Student: The target is a bacterial peptidase S11 D-Ala-D-Ala carboxypeptidase A C-terminal domain-containing protein, possibly just one domain of it: MNSRSRESAKLLTYGLTNFDLVEIAKANEPVDNLDVWLGKEKSISVYSKNDIYKTIQKAKKNLLKVSLKYDGPIEAPIKKDQVIAKLRVVYDQNLVGEYDLLASKDIKKVNFFTRLMKSLNYLIWGDV

The starting binder is a nanobody: EVQLVESGGGLVQAGGSLRLSCVASGIPIINNYLAWYRQPPGNERDWVATIYISYTFYADSVKGRFTVSRDNAKNTLYLQMNSLEPEDTATYYCWDKINKIWGQGTLVTVSS

Here is the predicted structure of the unmutated complex.
């Protein structure tokens, strides 16, 4: 076995013994729920279109942090498959991935009367 | 001309508290969608809190620790930050969603 073959085998052995493939999200499965402002429903689940995996060191798996990034509040109307958040993956304090999260369904905005009453709540009670 | 000017940033130890102010000029802040965002060093700007009329909204990472409020007489938006953590280190910006105006930012550093 030549030196390049030995170095290749050594590298593969290192990779197989020191790293794990971690599943962060499965395609088309709910990742999280977000609160919805002015919607006929108060909550919506979000999902990723694609599987999300990260290869990380076995000894440092606890340094993996997963969170959601979005501009709140999420306001209706919402269309199914609209991008409403991003999934952020941080490893050892470094951003290693950011992925779109899609709305799981349509949510319509509350009707005019309901919107009026929410606005009037401020005018009547918010300044008291 | 409409301006937002943040102040109150500084260095604070973990577990400490800090109150940020955002003074608006050229507009009254009554009935505006007003928000706080923060930009950690080397990162994108993240949403922190929003106030619309009497309704308040918070990112999960700050719920229970941060409180947004406003004083209409002083035309000022506030962010009370309690139980600060090193991960709260960022430049904090106020944002007027209706007029699409950012402030210049105020730096908050939380030391461990």
């Amino acid at each position: 076995m030549n030196s390049r073959s030995r170095e290749s085998a050594k590298l593969l052995t290192y990779g197989l013994t020191n790293f794990d493939l971690v599943e962060i999200a499965k395609a088309n499965e709910p990742v999280d729920n977000l609160d919805v402002w002015l919607g006929k429903e108060k909550s919506i689940s979000v999902y990723s279109k694609n599987d999300i995996y990260k290869t990380i060191q076995k000894a440092k798996k606890n340094l993996l942090k997963v969170s959601l990034k979005y501009d709140g509040p999420i306001e209706a109307p919402i269309k199914k498959d609209q991008v409403i958040a991003k999934l952020r993956v941080v490893y050892d304090q470094n951003l290693v991935g950011e992925y779109d999260l899609l709305a799981s369904k349509d949510i319509k905005k509350v009707n005019f009367f309901t919107r009026l009453m929410k606005s009037l709540n401020y005018l009547i009670w918010g300044d008291v | 001309e409409v301006q937002l000017v943040e102040s109150g940033g500084g260095l604070v130890q973990a577990g400490g508290s800090l109150r940020l102010s955002c003074v608006a000029s050229g507009i009254p802040i009554i009935n505006n969608y007003l928000a706080w965002y923060r930009q950690p060093p080397g990162n994108e700007r993240d949403w922190v809190a929003t106030i619309y009329i009497s309704y308040t909204f918070y990112a999960d990472s700050v719920k229970g620790r941060f409180t947004v409020s406003r004083d209409n007489a002083k035309n000022t938006l506030y962010l009370q930050m309690n139980s600060l953590e090193p991960e709260d280190t960022a430049t904090y910006y106020c944002w007027d969603k209706i007029n699409k105006i950012w402030g210049q930012g105020t730096l908050v550093t939380v030391s461990s």

Where do they meet?

Tutor: Every structure and outcome here is a computational prediction, not a measurement. Numbering runs sequentially along each chain, without an antibody scheme.

The site is largely loops. In the binder's framework, Tyr37 hydrogen-bonds to target Asp71, and Trp47 lies against target Tyr70 to Gly72. Binder Arg45 makes a backbone hydrogen bond to target Lys69, and Asp46 forms salt bridges with target Lys69 and Arg88. The binder's variable loops, the CDRs, reach target Trp37, Gly72, Pro73, Glu75 and Tyr122. Each round mutates the best binder so far, the parent.

Student: How would you categorise the effect of p.Tyr52His + p.Ser54Ile + p.Tyr55Met + p.Phe57Val on affinity?

Tutor: Strongly affinity-reducing, by prediction. In the parent's CDR2, Tyr55 and Phe57 rest on target Trp37, with Phe57 also covering Pro73. The variant has no reliable pose. Losing those rings may matter, but four simultaneous mutations prevent singling one out.

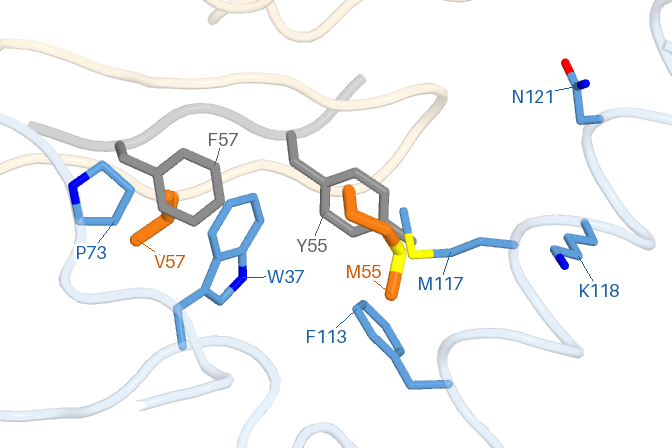
Binder p.Tyr55Met + p.Phe57Val with target Trp37 and Pro73, showing old side chains in gray, new ones in orange and target residues in blue. Dashes in these pictures mark polar contacts in a single prediction; the text follows the consensus of the predictions, so the two can differ.

Student: Would p.Ile30His + p.Thr50Arg + p.Tyr52Ile + p.Ser54Lys make a stronger or a weaker candidate?

Tutor: Much weaker, the prediction suggests, with no trustworthy placement. The parent's Ile30, in CDR1, contacts target Tyr122, while its Thr50, in CDR2, hydrogen-bonds to the target's Gly72 backbone. Arginine may be too long for a position so near that loop.

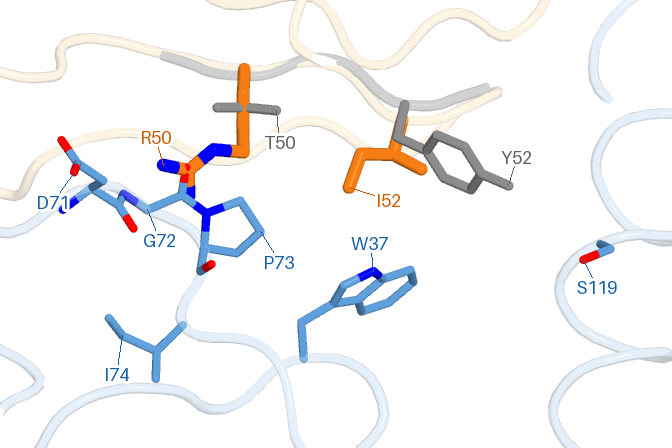
Binder p.Thr50Arg + p.Tyr52Ile on the parent's pose, with target Trp37, Gly72 and Pro73.

Student: Is the interaction likely to be reinforced by p.Tyr52Glu + p.Ile53Tyr + p.Ser54Ala + p.Lys97His?

Tutor: No, it is predicted to be badly undermined. The parent's Lys97, in CDR3, forms a salt bridge with target Glu75, which a mostly neutral histidine would probably not sustain. Without a dependable pose, the new contacts are unknown.

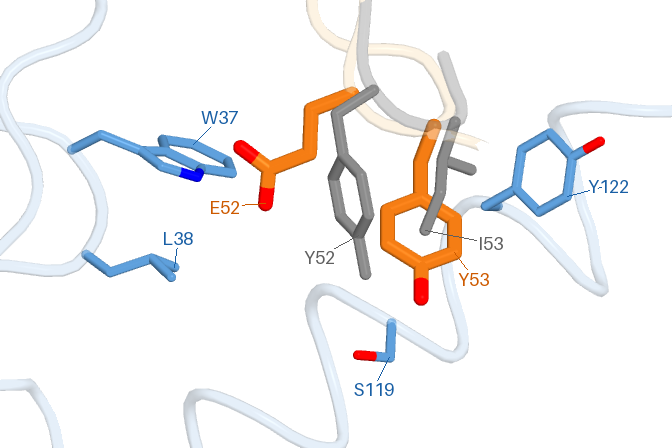
Binder p.Ile53Tyr + p.Tyr52Glu on the parent's pose, with target Trp37 and Tyr122.

Student: Tighter or looser binding after p.Asn31Asp + p.Ser54Gly + p.Thr56Ile + p.Phe57Arg?

Tutor: Far looser, as modelled, and no clear pose emerges. Binder Asn31, Ser54 and Thr56 have little or no target contact in the parent. That makes Phe57 the natural suspect, since a charged chain replaces its ring beside target Trp37 and Pro73.

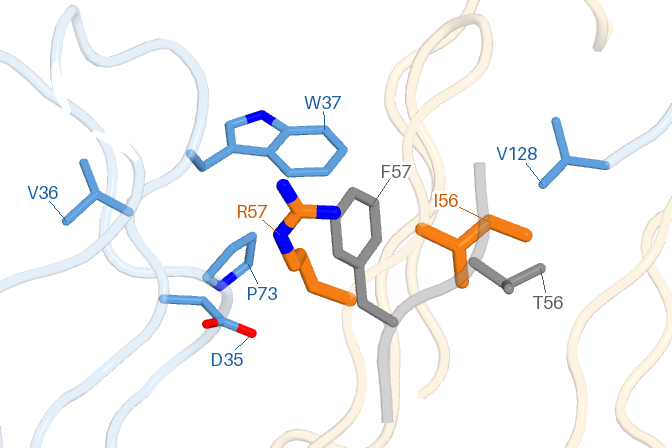
Binder p.Phe57Arg + p.Thr56Ile with target Asp35, Trp37 and Pro73.

Student: Which category fits p.Pro28Thr + p.Ile53Gly + p.Ser54Pro + p.Asn99Arg?

Tutor: About affinity-neutral, by prediction, so the parent stays. Binder Gly53 only grazes target Tyr122, where isoleucine packs, but Pro54 settles against target Asn121 and Trp125. Loss and gain may cancel. Binder positions 28 and 99 make no lasting contact before or after.

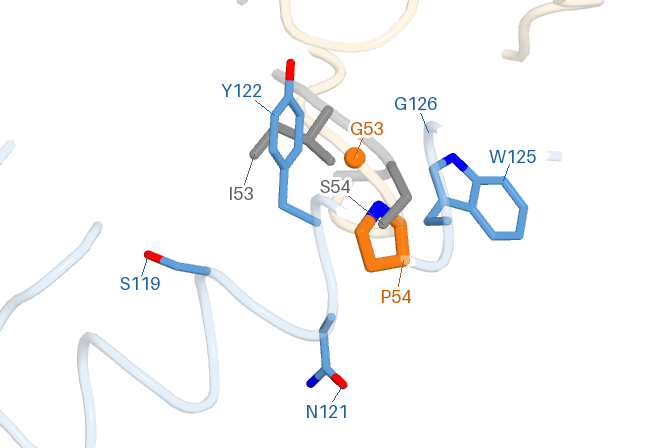
Binder p.Ser54Pro + p.Ile53Gly with target Asn121, Tyr122 and Trp125.

Student: Is p.Tyr33Asn + p.Ile53Ser + p.Ser54Ala + p.Phe57Ile a stronger or a weaker candidate?

Tutor: Far weaker, as computed, and it cannot be placed with confidence. The parent's Tyr33, in CDR1, hydrogen-bonds to target Trp37, which its Phe57 also touches. Shrinking both plausibly leaves that tryptophan poorly covered.

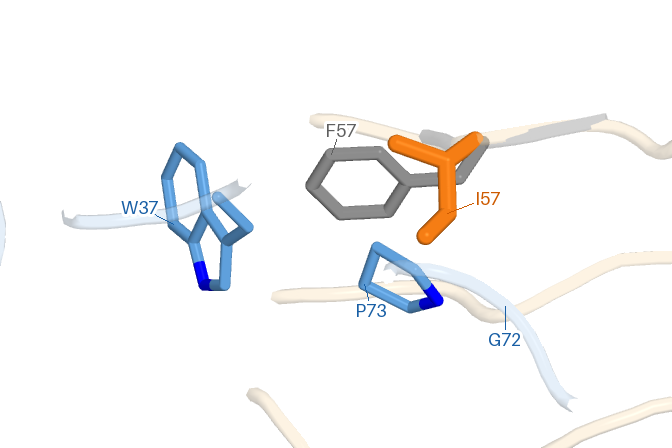
Binder p.Phe57Ile on the parent's pose, with target Trp37, Gly72 and Pro73.

Student: Does p.Ile30Phe + p.Tyr52Asn + p.Ile53Met + p.Tyr55Trp reinforce the interaction?

Tutor: No, it is expected to undermine it severely, leaving no credible pose. The parent's Ile30 and Ile53 lean on target Tyr122, and its Tyr55 on target Trp37. Larger rings might crowd these contacts, or the ring at binder position 52 might be missed, but the contacts don't settle it.

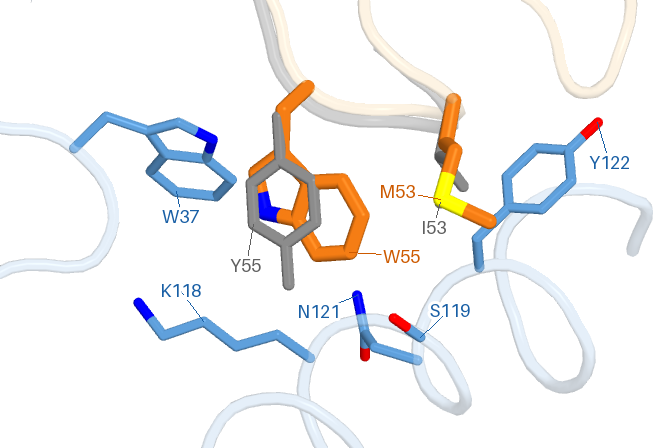
Binder p.Tyr55Trp + p.Ile53Met on the parent's pose, with target Trp37 and Tyr122.

Student: Tighter or looser after p.Asn31Asp + p.Tyr52Phe + p.Ile53Arg + p.Phe57Trp?

Tutor: Tighter, by prediction, and all four mutations enter the new parent. Binder Phe52 packs against target Trp37, which tyrosine only brushes, and Trp57 spans target Asp35 as well as Trp37 and Pro73. The pose shifts, bringing binder Tyr33 onto target Pro73 and into a hydrogen bond with the Gly72 backbone.

Meanwhile, binder Tyr55 leaves target Trp37, and Asp31 and Arg53 have no stable contact. Broader aromatic packing seems to outweigh those losses, though no mutation is isolated.

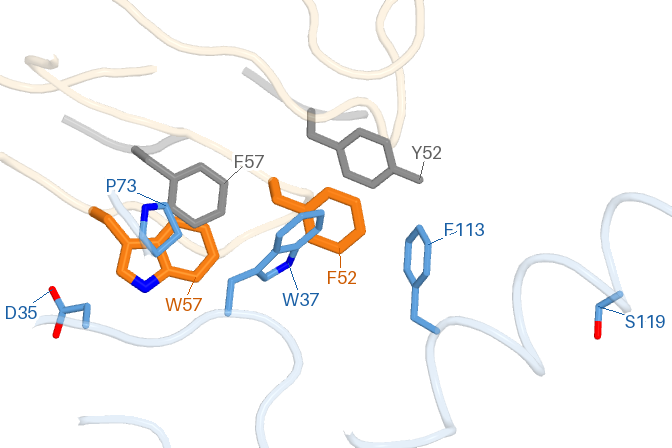
Binder p.Phe57Trp + p.Tyr52Phe with target Asp35, Trp37 and Pro73.

Student: How would you categorise p.Tyr33Phe + p.Thr50Ser + p.Phe52Trp + p.Arg53Lys?

Tutor: Affinity-enhancing, as computed, so this becomes the parent. Binder Trp52 reaches target Leu38 as well as Trp37. Binder Phe33 gives up the hydrogen bond but stays against target Trp37 and Pro73, while Ser50 keeps its bond to target Gly72 and loses its Pro73 packing. The larger ring at 52 may help by burying more nonpolar surface. Binder Lys53 sits near the similarly charged target Arg115, an unlikely source of benefit.

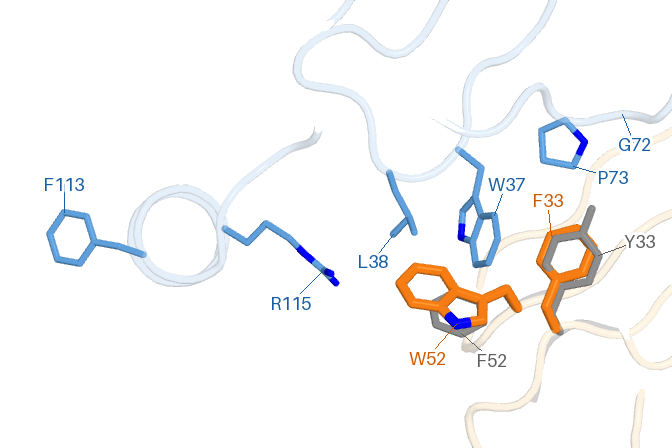
Binder p.Tyr33Phe + p.Phe52Trp with target Trp37, Leu38 and Pro73.

Student: Would p.Phe33Val + p.Ser50Asp + p.Trp52Phe + p.Lys97Arg be stronger or weaker?

Tutor: Much weaker, by prediction, with no convincing pose. The parent's Phe33, Trp52 and Lys97 all touch target Trp37, and two of them shrink. Aspartate at binder position 50 also cannot donate a hydrogen bond as serine's hydroxyl can, which may cost the link to target Gly72.

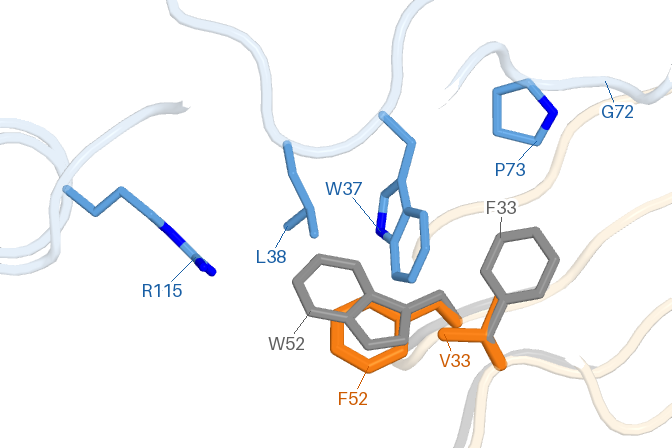
Binder p.Trp52Phe + p.Phe33Val on the parent's pose, with target Trp37, Leu38 and Pro73.

Student: Is p.Phe33Leu + p.Lys53Arg + p.Trp57Ile + p.Lys97Arg likely to reinforce the interaction?

Tutor: No, the modelled interaction is greatly undermined, and the binder sits differently. Its Leu33 touches target Trp37, Phe113 and Met117 but not Pro73, and its Arg53 grazes target Leu116. Binder Ile57 contacts target Asp35 to Trp37 and Pro73, while Arg97 keeps the bridge to target Glu75 without the Trp37 packing. So much contact remains that it explains the drop poorly. Flat rings may simply fit better than branched chains.

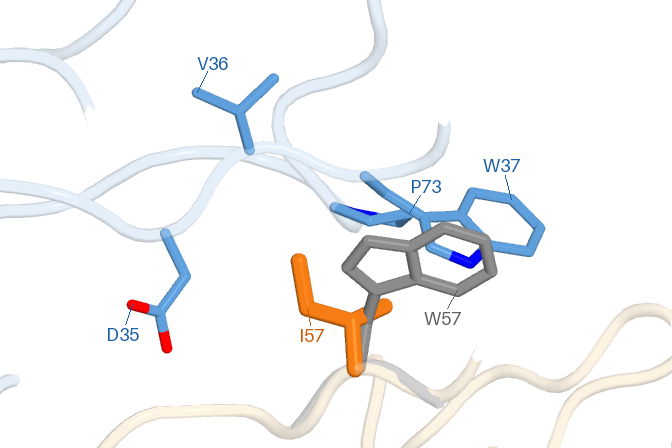
Binder p.Trp57Ile with target Asp35, Val36, Trp37 and Pro73, the parent laid onto the new pose.

Student: Tighter or looser with p.Pro28Thr + p.Trp52Ile + p.Trp57Asp + p.Lys97Arg?

Tutor: Predicted to be far looser, with the placement unresolved. Both CDR2 tryptophans that cover target Trp37 are gone, and binder Asp57 could put a negative charge beside target Asp35.

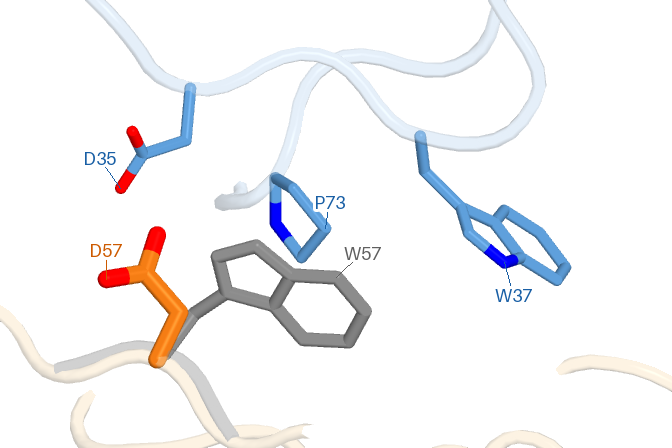
Binder p.Trp57Asp on the parent's pose, with target Asp35, Trp37 and Pro73.

Student: Which category fits p.Phe33Ile + p.Ser50Gly + p.Trp52Glu + p.Trp57Tyr?

Tutor: Sharply affinity-reducing, as computed, with no reliable pose. Glycine removes the binder's hydroxyl near target Gly72, and glutamate seems ill suited to the nonpolar target Trp37 and Leu38. Binder positions 33 and 57 also have less surface to offer target Pro73.

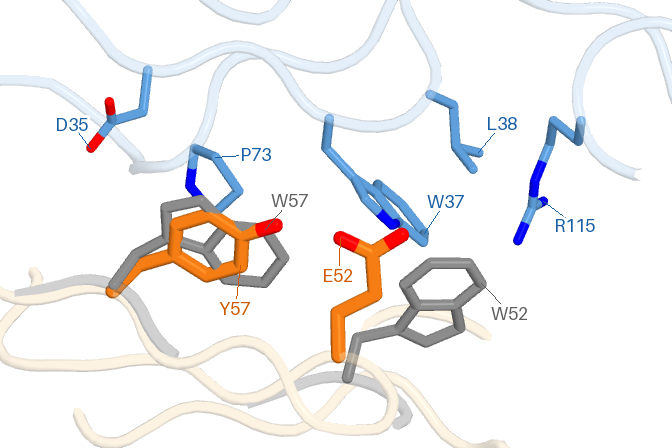
Binder p.Trp57Tyr + p.Trp52Glu on the parent's pose, with target Asp35, Trp37 and Leu38.

Student: Does p.Phe33Tyr + p.Ser50Leu + p.Trp57Phe + p.Lys97Phe give a stronger or a weaker candidate?

Tutor: A much weaker one, by prediction, with no firm placement. Binder Tyr33 and Phe57 are both compatible with the starting pose, so suspicion falls more on the others. The Leu50 side chain cannot hydrogen-bond to target Gly72, and Phe97 cannot form a salt bridge with target Glu75.

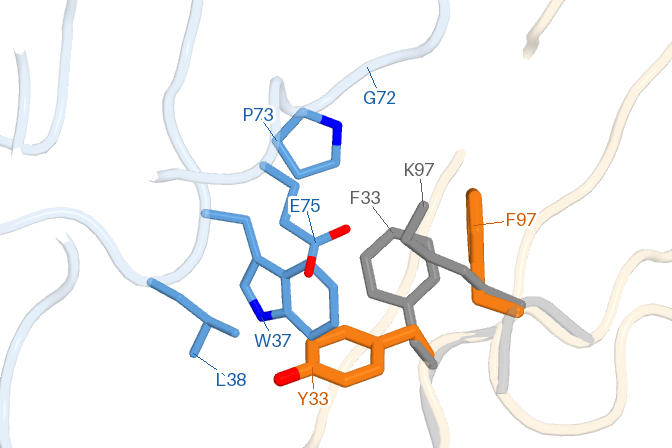
Binder p.Phe33Tyr + p.Lys97Phe on the parent's pose, with target Trp37, Pro73 and Glu75.

Student: Is the interaction reinforced by p.Trp52Met + p.Lys53Leu + p.Thr56Ile + p.Trp57Tyr?

Tutor: No, it is predicted to be heavily undermined. The pose shifts and binder Phe33 loses target Pro73. Binder Met52 keeps target Trp37 but trades Leu38 for Pro73, while binder Tyr57 retains tryptophan's partners. Binder Leu53 meets target Asn121, and Ile56 makes no lasting contact. Touching similar residues may not replace the broad fit of two tryptophans.

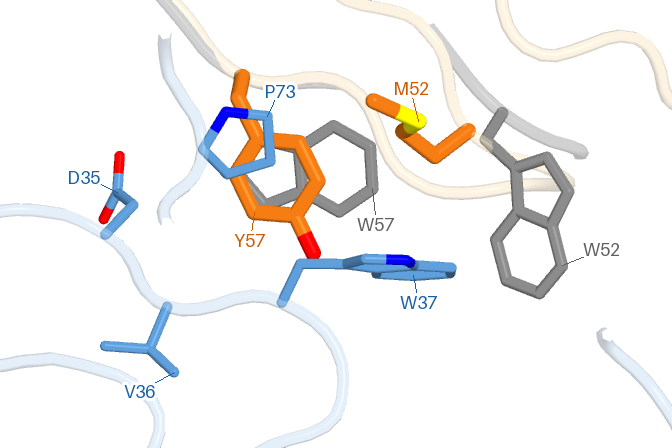
Binder p.Trp57Tyr + p.Trp52Met with target Asp35, Trp37 and Pro73, the parent laid onto the new pose.

Student: Tighter or looser after p.Phe33Trp + p.Trp52Lys + p.Trp57Thr + p.Lys97Leu?

Tutor: Far looser, as modelled, without a trustworthy pose. All four parent residues touch target Trp37. A new tryptophan at binder position 33 apparently cannot make up for losing two others and the charge that pairs with target Glu75.

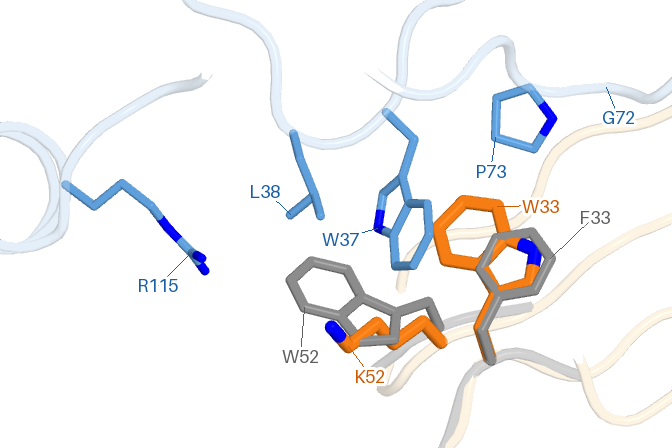
Binder p.Phe33Trp + p.Trp52Lys on the parent's pose, with target Trp37, Leu38 and Arg115.

Student: Which design is best overall?

Tutor: The one from round nine, with a confident modelled interface and much better predicted binding than the start. It carries p.Asn31Asp + p.Tyr33Phe + p.Thr50Ser + p.Tyr52Trp + p.Ile53Lys + p.Phe57Trp, giving: EVQLVESGGGLVQAGGSLRLSCVASGIPIIDNFLAWYRQPPGNERDWVASIWKSYTWYADSVKGRFTVSRDNAKNTLYLQMNSLEPEDTATYYCWDKINKIWGQGTLVTVSS

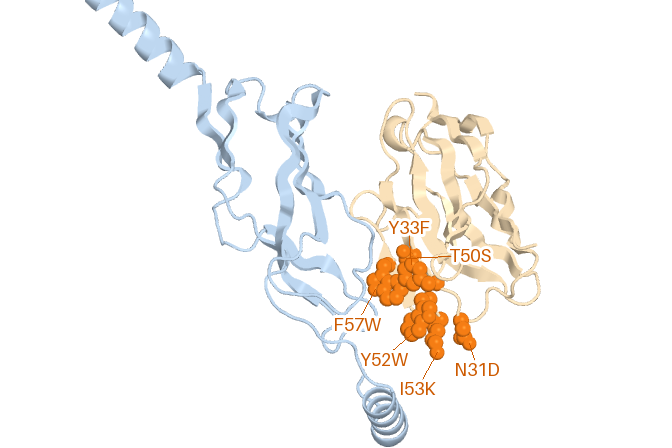
The whole final complex, with the target pale blue, the binder pale orange and side chains that differ from the start as orange spheres.

Student: So what does this target want from a binder?

Tutor: The predictions favor aromatic rings around target Trp37. Binder Phe33 also covers target Pro73, Trp52 extends to target Leu38, and Trp57 reaches target Asp35 and Pro73. They favor a small hydroxyl side chain at binder position 50 for the target's Gly72 backbone, and lysine at 97 for target Glu75. The binder's framework residues Tyr37 and Glu44 to Trp47 hold target Lys69 to Gly72, though no round tests them. Packing against target Tyr122 appears dispensable.

The predictions argue against non-aromatic residues at binder positions 33, 52 and 57, bulky or charged ones at 50, and replacing Lys97. Even smaller rings in place of the two tryptophans accompany large losses. Because every round combines mutations, each of these preferences remains an inference.